# Substitutions in a minibinder for a putative ATP-dependent zinc protease domain-containing protein

Target sequence: MPEPTHQLITIGWREYVALPEWGITRLRAKIDTGARTSAIDVPEIEELPDDRIRFEVVLNHGPRRRARIVEADVVRTTKVKPSTGEKQERIVCQTPMILAGQTTSIEISLVCRRRMQSRMLVGRSALAEHFLVDAARTFLHPPASGVRP

Starting 64-residue binder: QDPEAREFVKIVRELLYYAKKYPEDESRYYDAIARLSEEVNARRKEEGLELVDDEEEIDEFLAQ

Folding the sequences together gives this model.
């Protein structure tokens, strides 16, 4: 385990991240220090036996919509009951995230039926000991070009 | 073919070109791409149209 450092990496309040085990190489995310747990919007979730789930991760939104089916272990679940809606489960998984060149294991909740303006939010637990957020800037760590000569 | 989607791709590729050419302003060009995508898709979603995708365009551009 790398030691936490006193030199935290500064990121903007919007950045691109990768979720490599889920096949996402570039995903625009908003940093949300008001939330402990990160979140990602997925179209639907199927519960499986043995505390596992299957869900679709959208890889693109264009006319040739592509998605990957992911099966993952459930770390925990929480039921949330919106005041005007049906009870909604919040299923939490764990997966590596790459942000600003740092790979960290994060907990991330799955939000179903598009309730988020951003497709992904990065919460405090993913930021702690790794990142400082510059509220005035975005994309301080934009995607790098491919292999350079 | 969808002329708005075609124009969107053209604009995004131009912004990516400038992001590469002017690295000191790179974050502003990526911010412009993000804002454009959100504005276009907000209207297309309201009209029931298929969404456009800047993330795939970025991947294709950087693979060159």

All structures were computed, and every gain or loss in binding was predicted rather than measured.

## Round 1: Y30L, A34N, L62V

In the starting design, the first reference, binder Y30 lay against target Y16, F139, P142 and P143, A34 against target R28 and F139, and L62 against target P143. Predicted affinity was far lower, with no reliable placement of the binder. Shrinking Y30 and L62 may have cost hydrophobic contact.

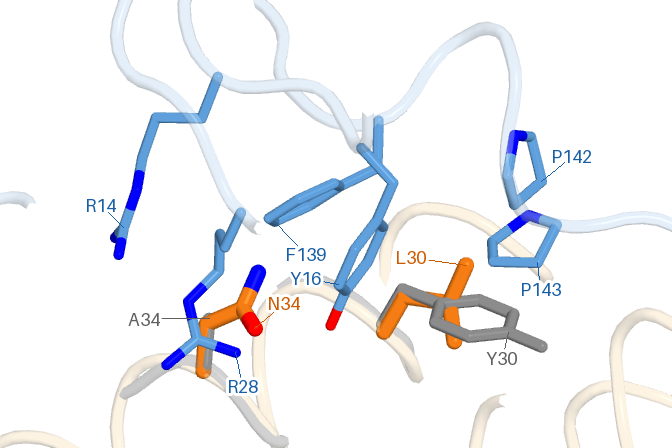
A34N and Y30L overlaid on the reference pose near target Y16, R28 and F139, with old side chains gray, new ones orange and target residues blue. Throughout, dashed lines are the polar contacts of just the one model drawn; the text follows the consensus of the predictions, so the two can differ.

## Round 2: Y30W, D53S, I58V, L62K

Besides Y30 and L62, this round changed D53, which touched target N60, and I58, which touched target R26. The variant came out far behind in the prediction and docked uncertainly. Keeping an aromatic ring at 30 was not enough in this combination.

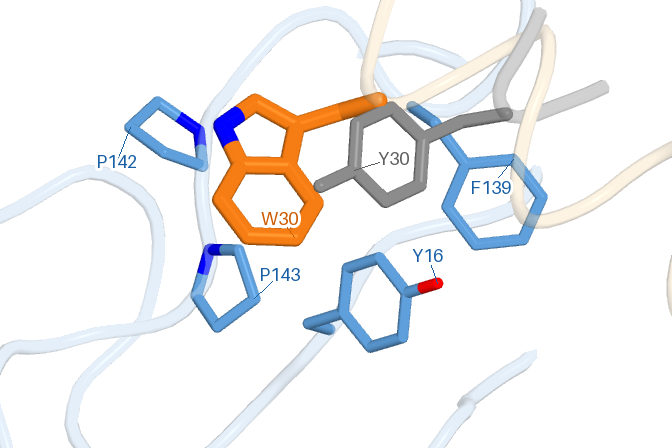
Y30W beside target Y16, F139, P142 and P143.

## Round 3: A34K, S37N, V52H, L62N

S37 and V52 only grazed target R28 and H61, respectively, while A34 and L62 made firmer contacts. The modelled interface deteriorated sharply, leaving no dependable pose. Lysine near target R28 may have been repelled, and asparagine probably suited target P143 poorly.

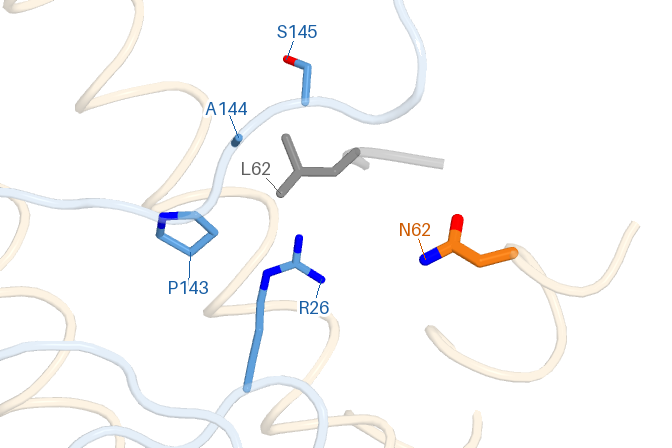
L62N overlaid on the reference pose near target R26 and P143.

## Round 4: Y30K, K45R, E55F

Alongside Y30, these substitutions replaced K45, which brushed target R114, and E55, which formed a salt bridge with target R119. They were predicted to weaken binding greatly. No trustworthy complex emerged, plausibly because both a ring and a charge pair were removed.

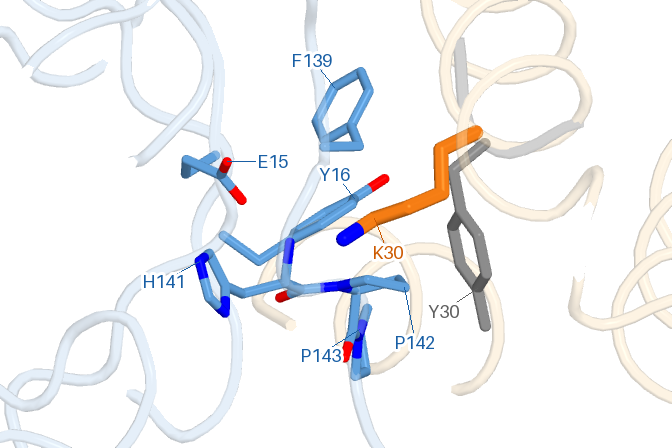
Y30K overlaid on the reference pose near target Y16, F139 and P142.

## Round 5: A34P, E38L, D53G, E55K

E38 and E55 paired with target R14 and R119, D53 touched target N60, and A34 sat in helix 2 against target R28 and F139. Predicted affinity fell steeply and the pose was unresolved. Proline could have disrupted the helix, and losing acids probably hurt against this arginine-rich surface.

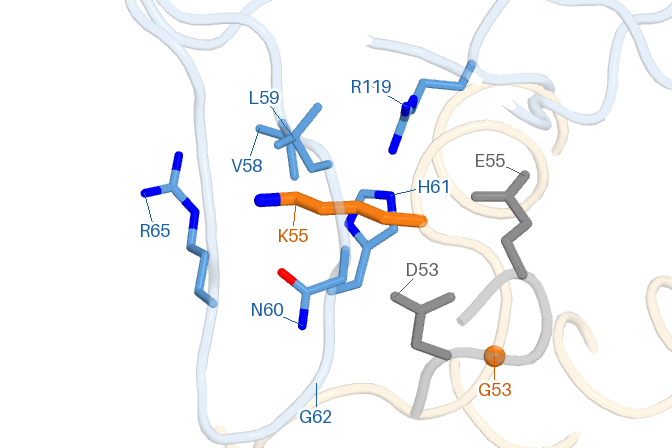
E55K and D53G overlaid on the reference pose near target N60, H61 and R119.

## Round 6: E26D, S37Y, E55A

E26 rested against target P142, S37 skimmed target R28, and E55 paired with target R119. The variant fell far behind in the prediction, without a credible binding mode. Alanine could not keep the salt bridge, though the other substitutions may have mattered as much.

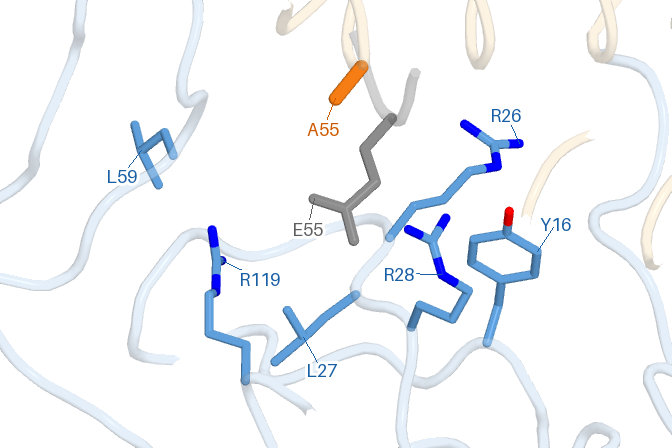
E55A overlaid on the reference pose near target R26, R28 and R119.

## Round 7: Y30R, A34E, K45E, E47K

Y30 and A34 shared target F139, K45 was peripheral, and E47 had no persistent partner. The modelled interface deteriorated badly and could not be reliably located. Charges around F139 were a plausible cause.

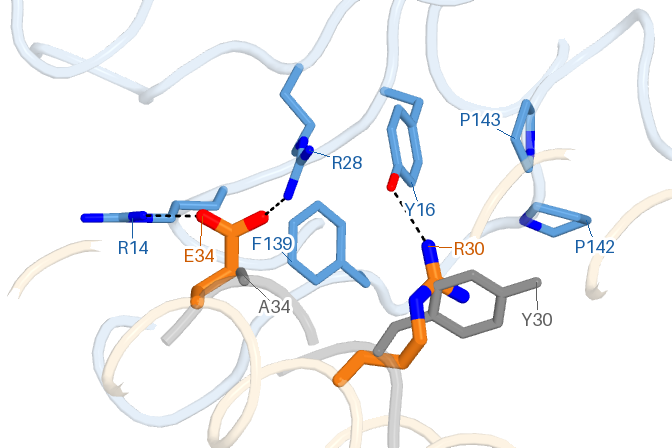
Y30R and A34E near target R28, F139 and P142.

## Round 8: E26D

The glutamate against target P142 was shortened by one methylene. This alone was expected to reduce affinity greatly, and docking became uncertain. Aspartate holds its charge nearer the backbone and favors helices less, either of which might explain it. This substitution could also have accounted for round 6.

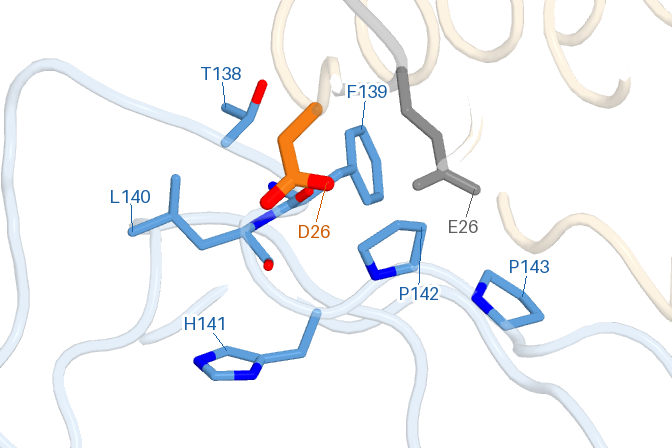
E26D overlaid on the reference pose near target F139 and P142.

## Round 9: L51F, D54Y, L62F

L51 lightly touched target H61, G62 and P63, D54 formed a salt bridge with target R28, and L62 met target P143. Predicted affinity was much lower, with no convincing pose. Crowding or the lost charge pair may have been responsible. The starting design remained the reference.

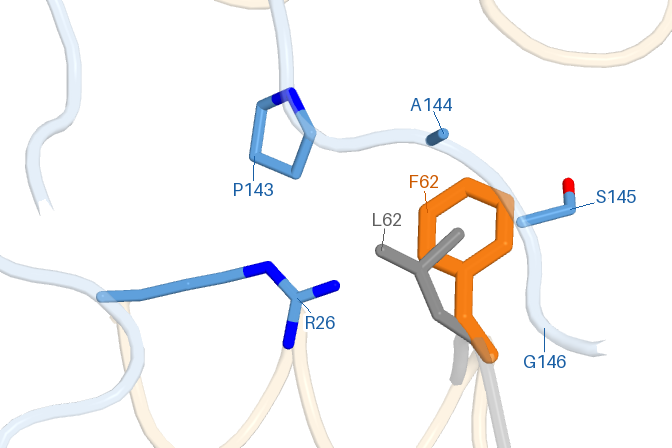
L62F overlaid on the reference pose near target R26 and P143.

## Round 10: E26A

The glutamate beside target P142 was cut back to a methyl group. The variant came out ahead in the prediction and became the reference. A26 only brushed P142, while binder S27 traded contact with target F139 for a hydrogen bond to the target T138 backbone. Given the aspartate result, a small, uncharged helix former seemed to suit this position.

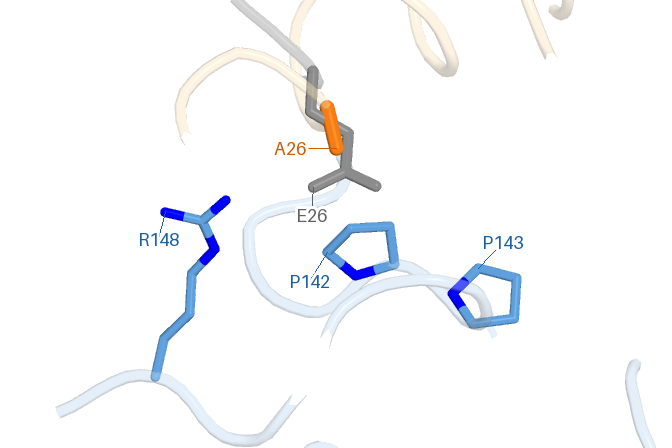
E26A beside target P142, P143 and R148.

## Round 11: A34Y

A34 offered only a methyl group to target R28 and F139. Tyrosine was predicted to strengthen binding and joined E26A in the reference. It kept those contacts and also lay against and hydrogen-bonded to target R14. Binder S27 gained contact with target L140, while E38 lost its salt bridge to R14. The ring probably covered the arginines and phenylalanine better than alanine could.

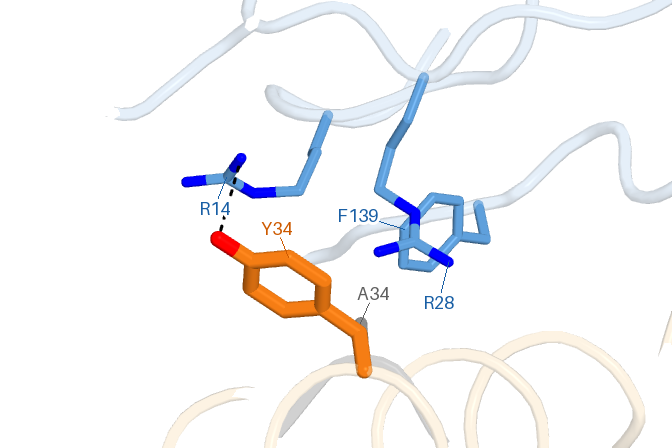
A34Y among target R14, R28 and F139.

## Round 12: D2S, Y30L, D31E, Y34E

D2 had no lasting target contact, D31 hydrogen-bonded to target T138, and the tyrosines both touched target F139. The modelled interface deteriorated severely, leaving the pose in doubt. Removing both rings was the likeliest reason.

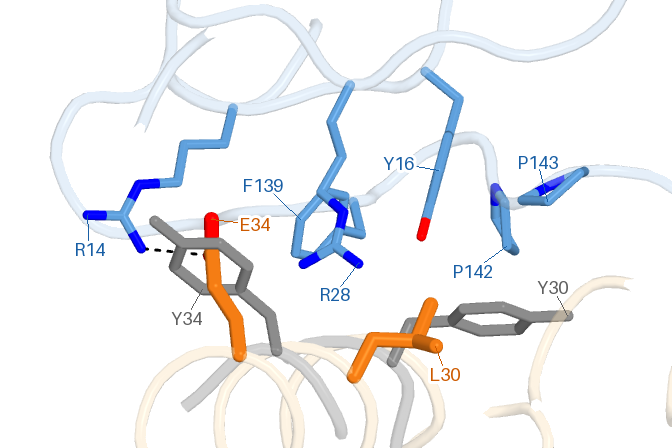
Y34E and Y30L near target R14, R28, F139 and P142.

## Round 13: D31T, R35D, V40T, L51N

D31 bonded to target T138, L51 grazed the target's H61–P63 loop, and neither R35 nor V40 consistently reached the target. Predicted affinity was higher, and all four substitutions entered the reference.

T31 kept the T138 hydrogen bond and added one to its backbone. N51 lay against target H61 and bonded to its backbone, while D35 and T40 stayed out of contact. Binder E55 exchanged bonds with target R26 for bonds with H61, L62 reached target R26, and Y30 lost target Y16. The new backbone bonds may have helped, but no substitution was tested alone.

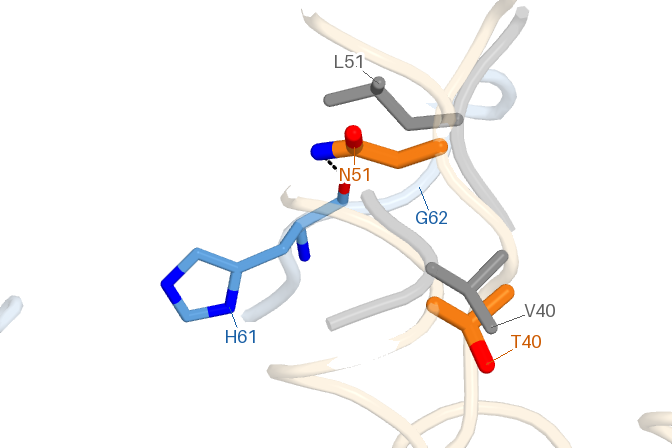
L51N and V40T, with target H61 and G62.

## Round 14: E50Q

E50, in a binder loop, touched target P63. Its neutral amide counterpart was expected to reduce affinity sharply and gave no dependable complex. The P63 contact did not explain this, though longer-range attraction to target arginines might have mattered.

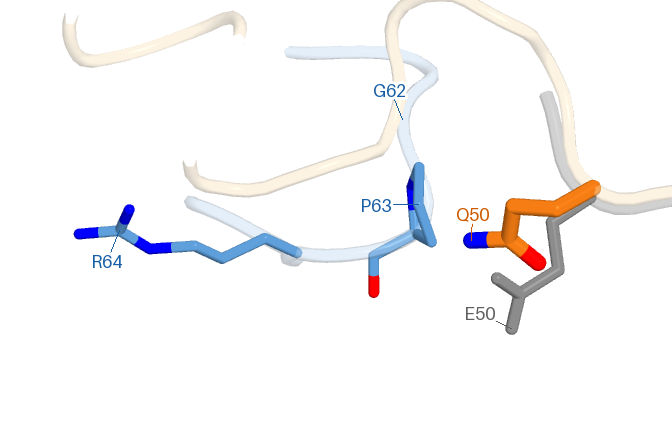
E50Q overlaid on the reference pose near target G62, P63 and R64.

## Round 15: Y30N

Y30 then covered target F139, P142 and P143. Asparagine came out far behind in the prediction, with uncertain docking. A small polar group probably could not replace a ring on this nonpolar patch, consistent with the earlier variants that changed Y30.

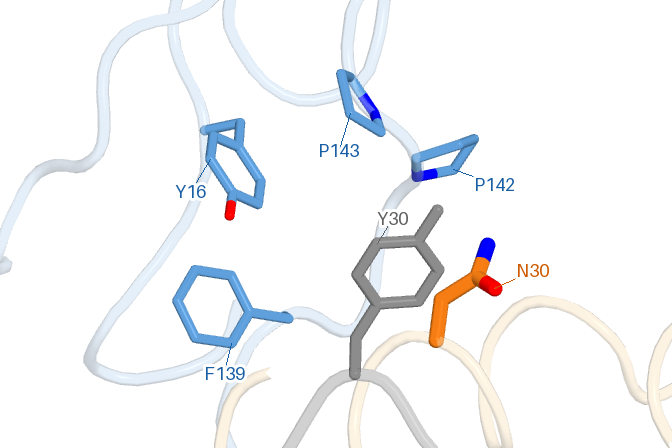
Y30N beside target Y16, F139, P142 and P143.

## Round 16: S27E, E50D, L62I

S27 bonded to the backbone of target T138 and F139 and touched target L140. E50 met target P63, and L62 met target R26, P143 and A144. Predicted affinity dropped heavily and no reliable pose remained. Glutamate may have been too large for the serine's close approach, though the cause was not isolated.

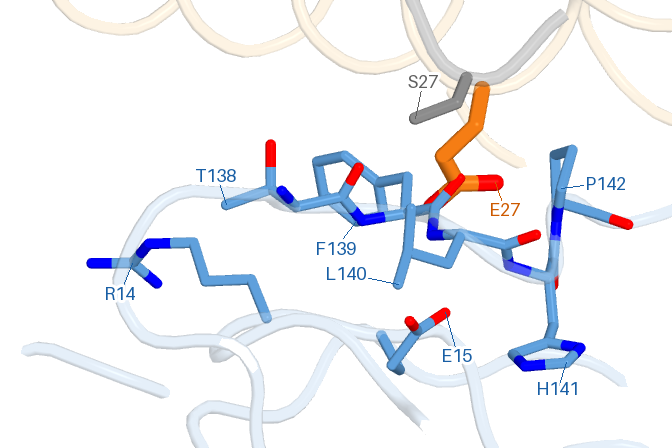
S27E overlaid on the reference pose near target T138, F139 and L140.

## Round 17: K20A, E47K, D54E

K20 brushed target P149, E47 had no stable partner, and D54 paired with target R28. The modelled interface improved, and all three substitutions were kept.

E54 retained the salt bridge and added a hydrogen bond to target H61, perhaps through its longer reach. A20 skimmed target S145 and V147, and K47 remained free. Binder Y17 reached target P149 and Y30 regained target Y16. Binder E55 bonded to Y16, giving up its H61 bonds and its packing against R28. Credit could not be divided among the substitutions.

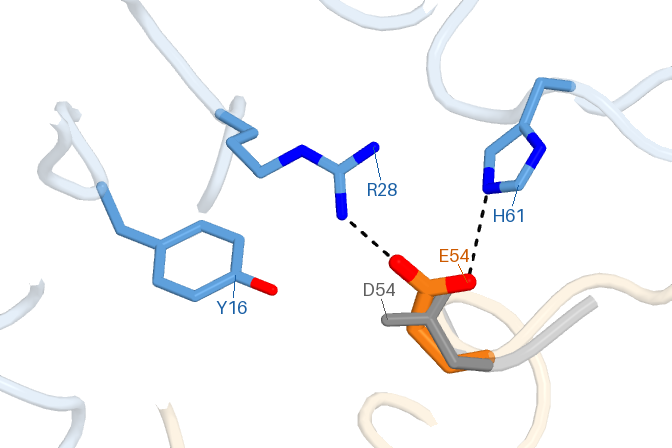
D54E near target Y16, R28 and H61.

## Final design and target preferences

The best design came from round 17 and carried K20A, E26A, D31T, A34Y, R35D, V40T, E47K, L51N and D54E. Its predicted affinity was far higher than the starting design's, with a confidently modelled interface.

Final sequence: QDPEAREFVKIVRELLYYAAKYPEDASRYYTAIYDLSEETNARRKEKGLENVDEEEEIDEFLAQ

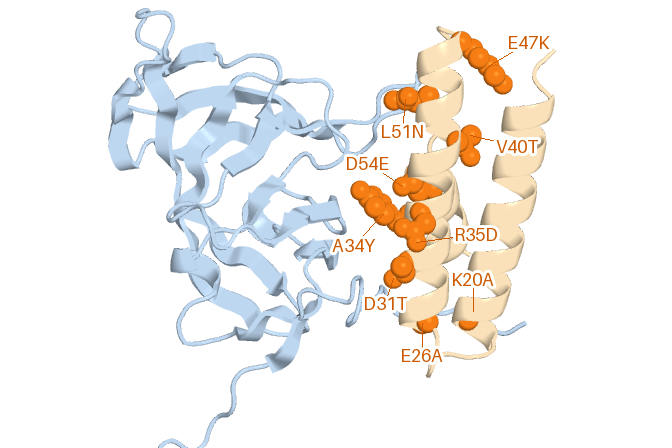
The final complex, with the target pale blue, the binder pale orange and substituted side chains as orange spheres.

On binder helix 2, the predictions favored Y30 over target Y16, F139, P142 and P143, Y34 against target R14, R28 and F139, and alanine at 26. Single substitutions supported each of these, as well as glutamate at 50. Evidence was less direct for small hydroxyl side chains at 27 and 31 and asparagine at 51, all bonding to target backbone.

On helix 3, the favored design presented acids: E54 to target R28, E55 to R26 and R28, E56 to R64, and D59 to R26 and R66. Binder D53 bonded to target N60 and H61, while hydrophobic I58 and L62 rested against target R26 and P143, respectively.

The predictions argued most clearly against aspartate at 26, asparagine at 30 and glutamine at 50. Other replacements of Y30, any replacement of E55 or L62 that was tried, and removal of the acid at 54 also fared poorly, but only in combinations, so their individual costs remained uncertain.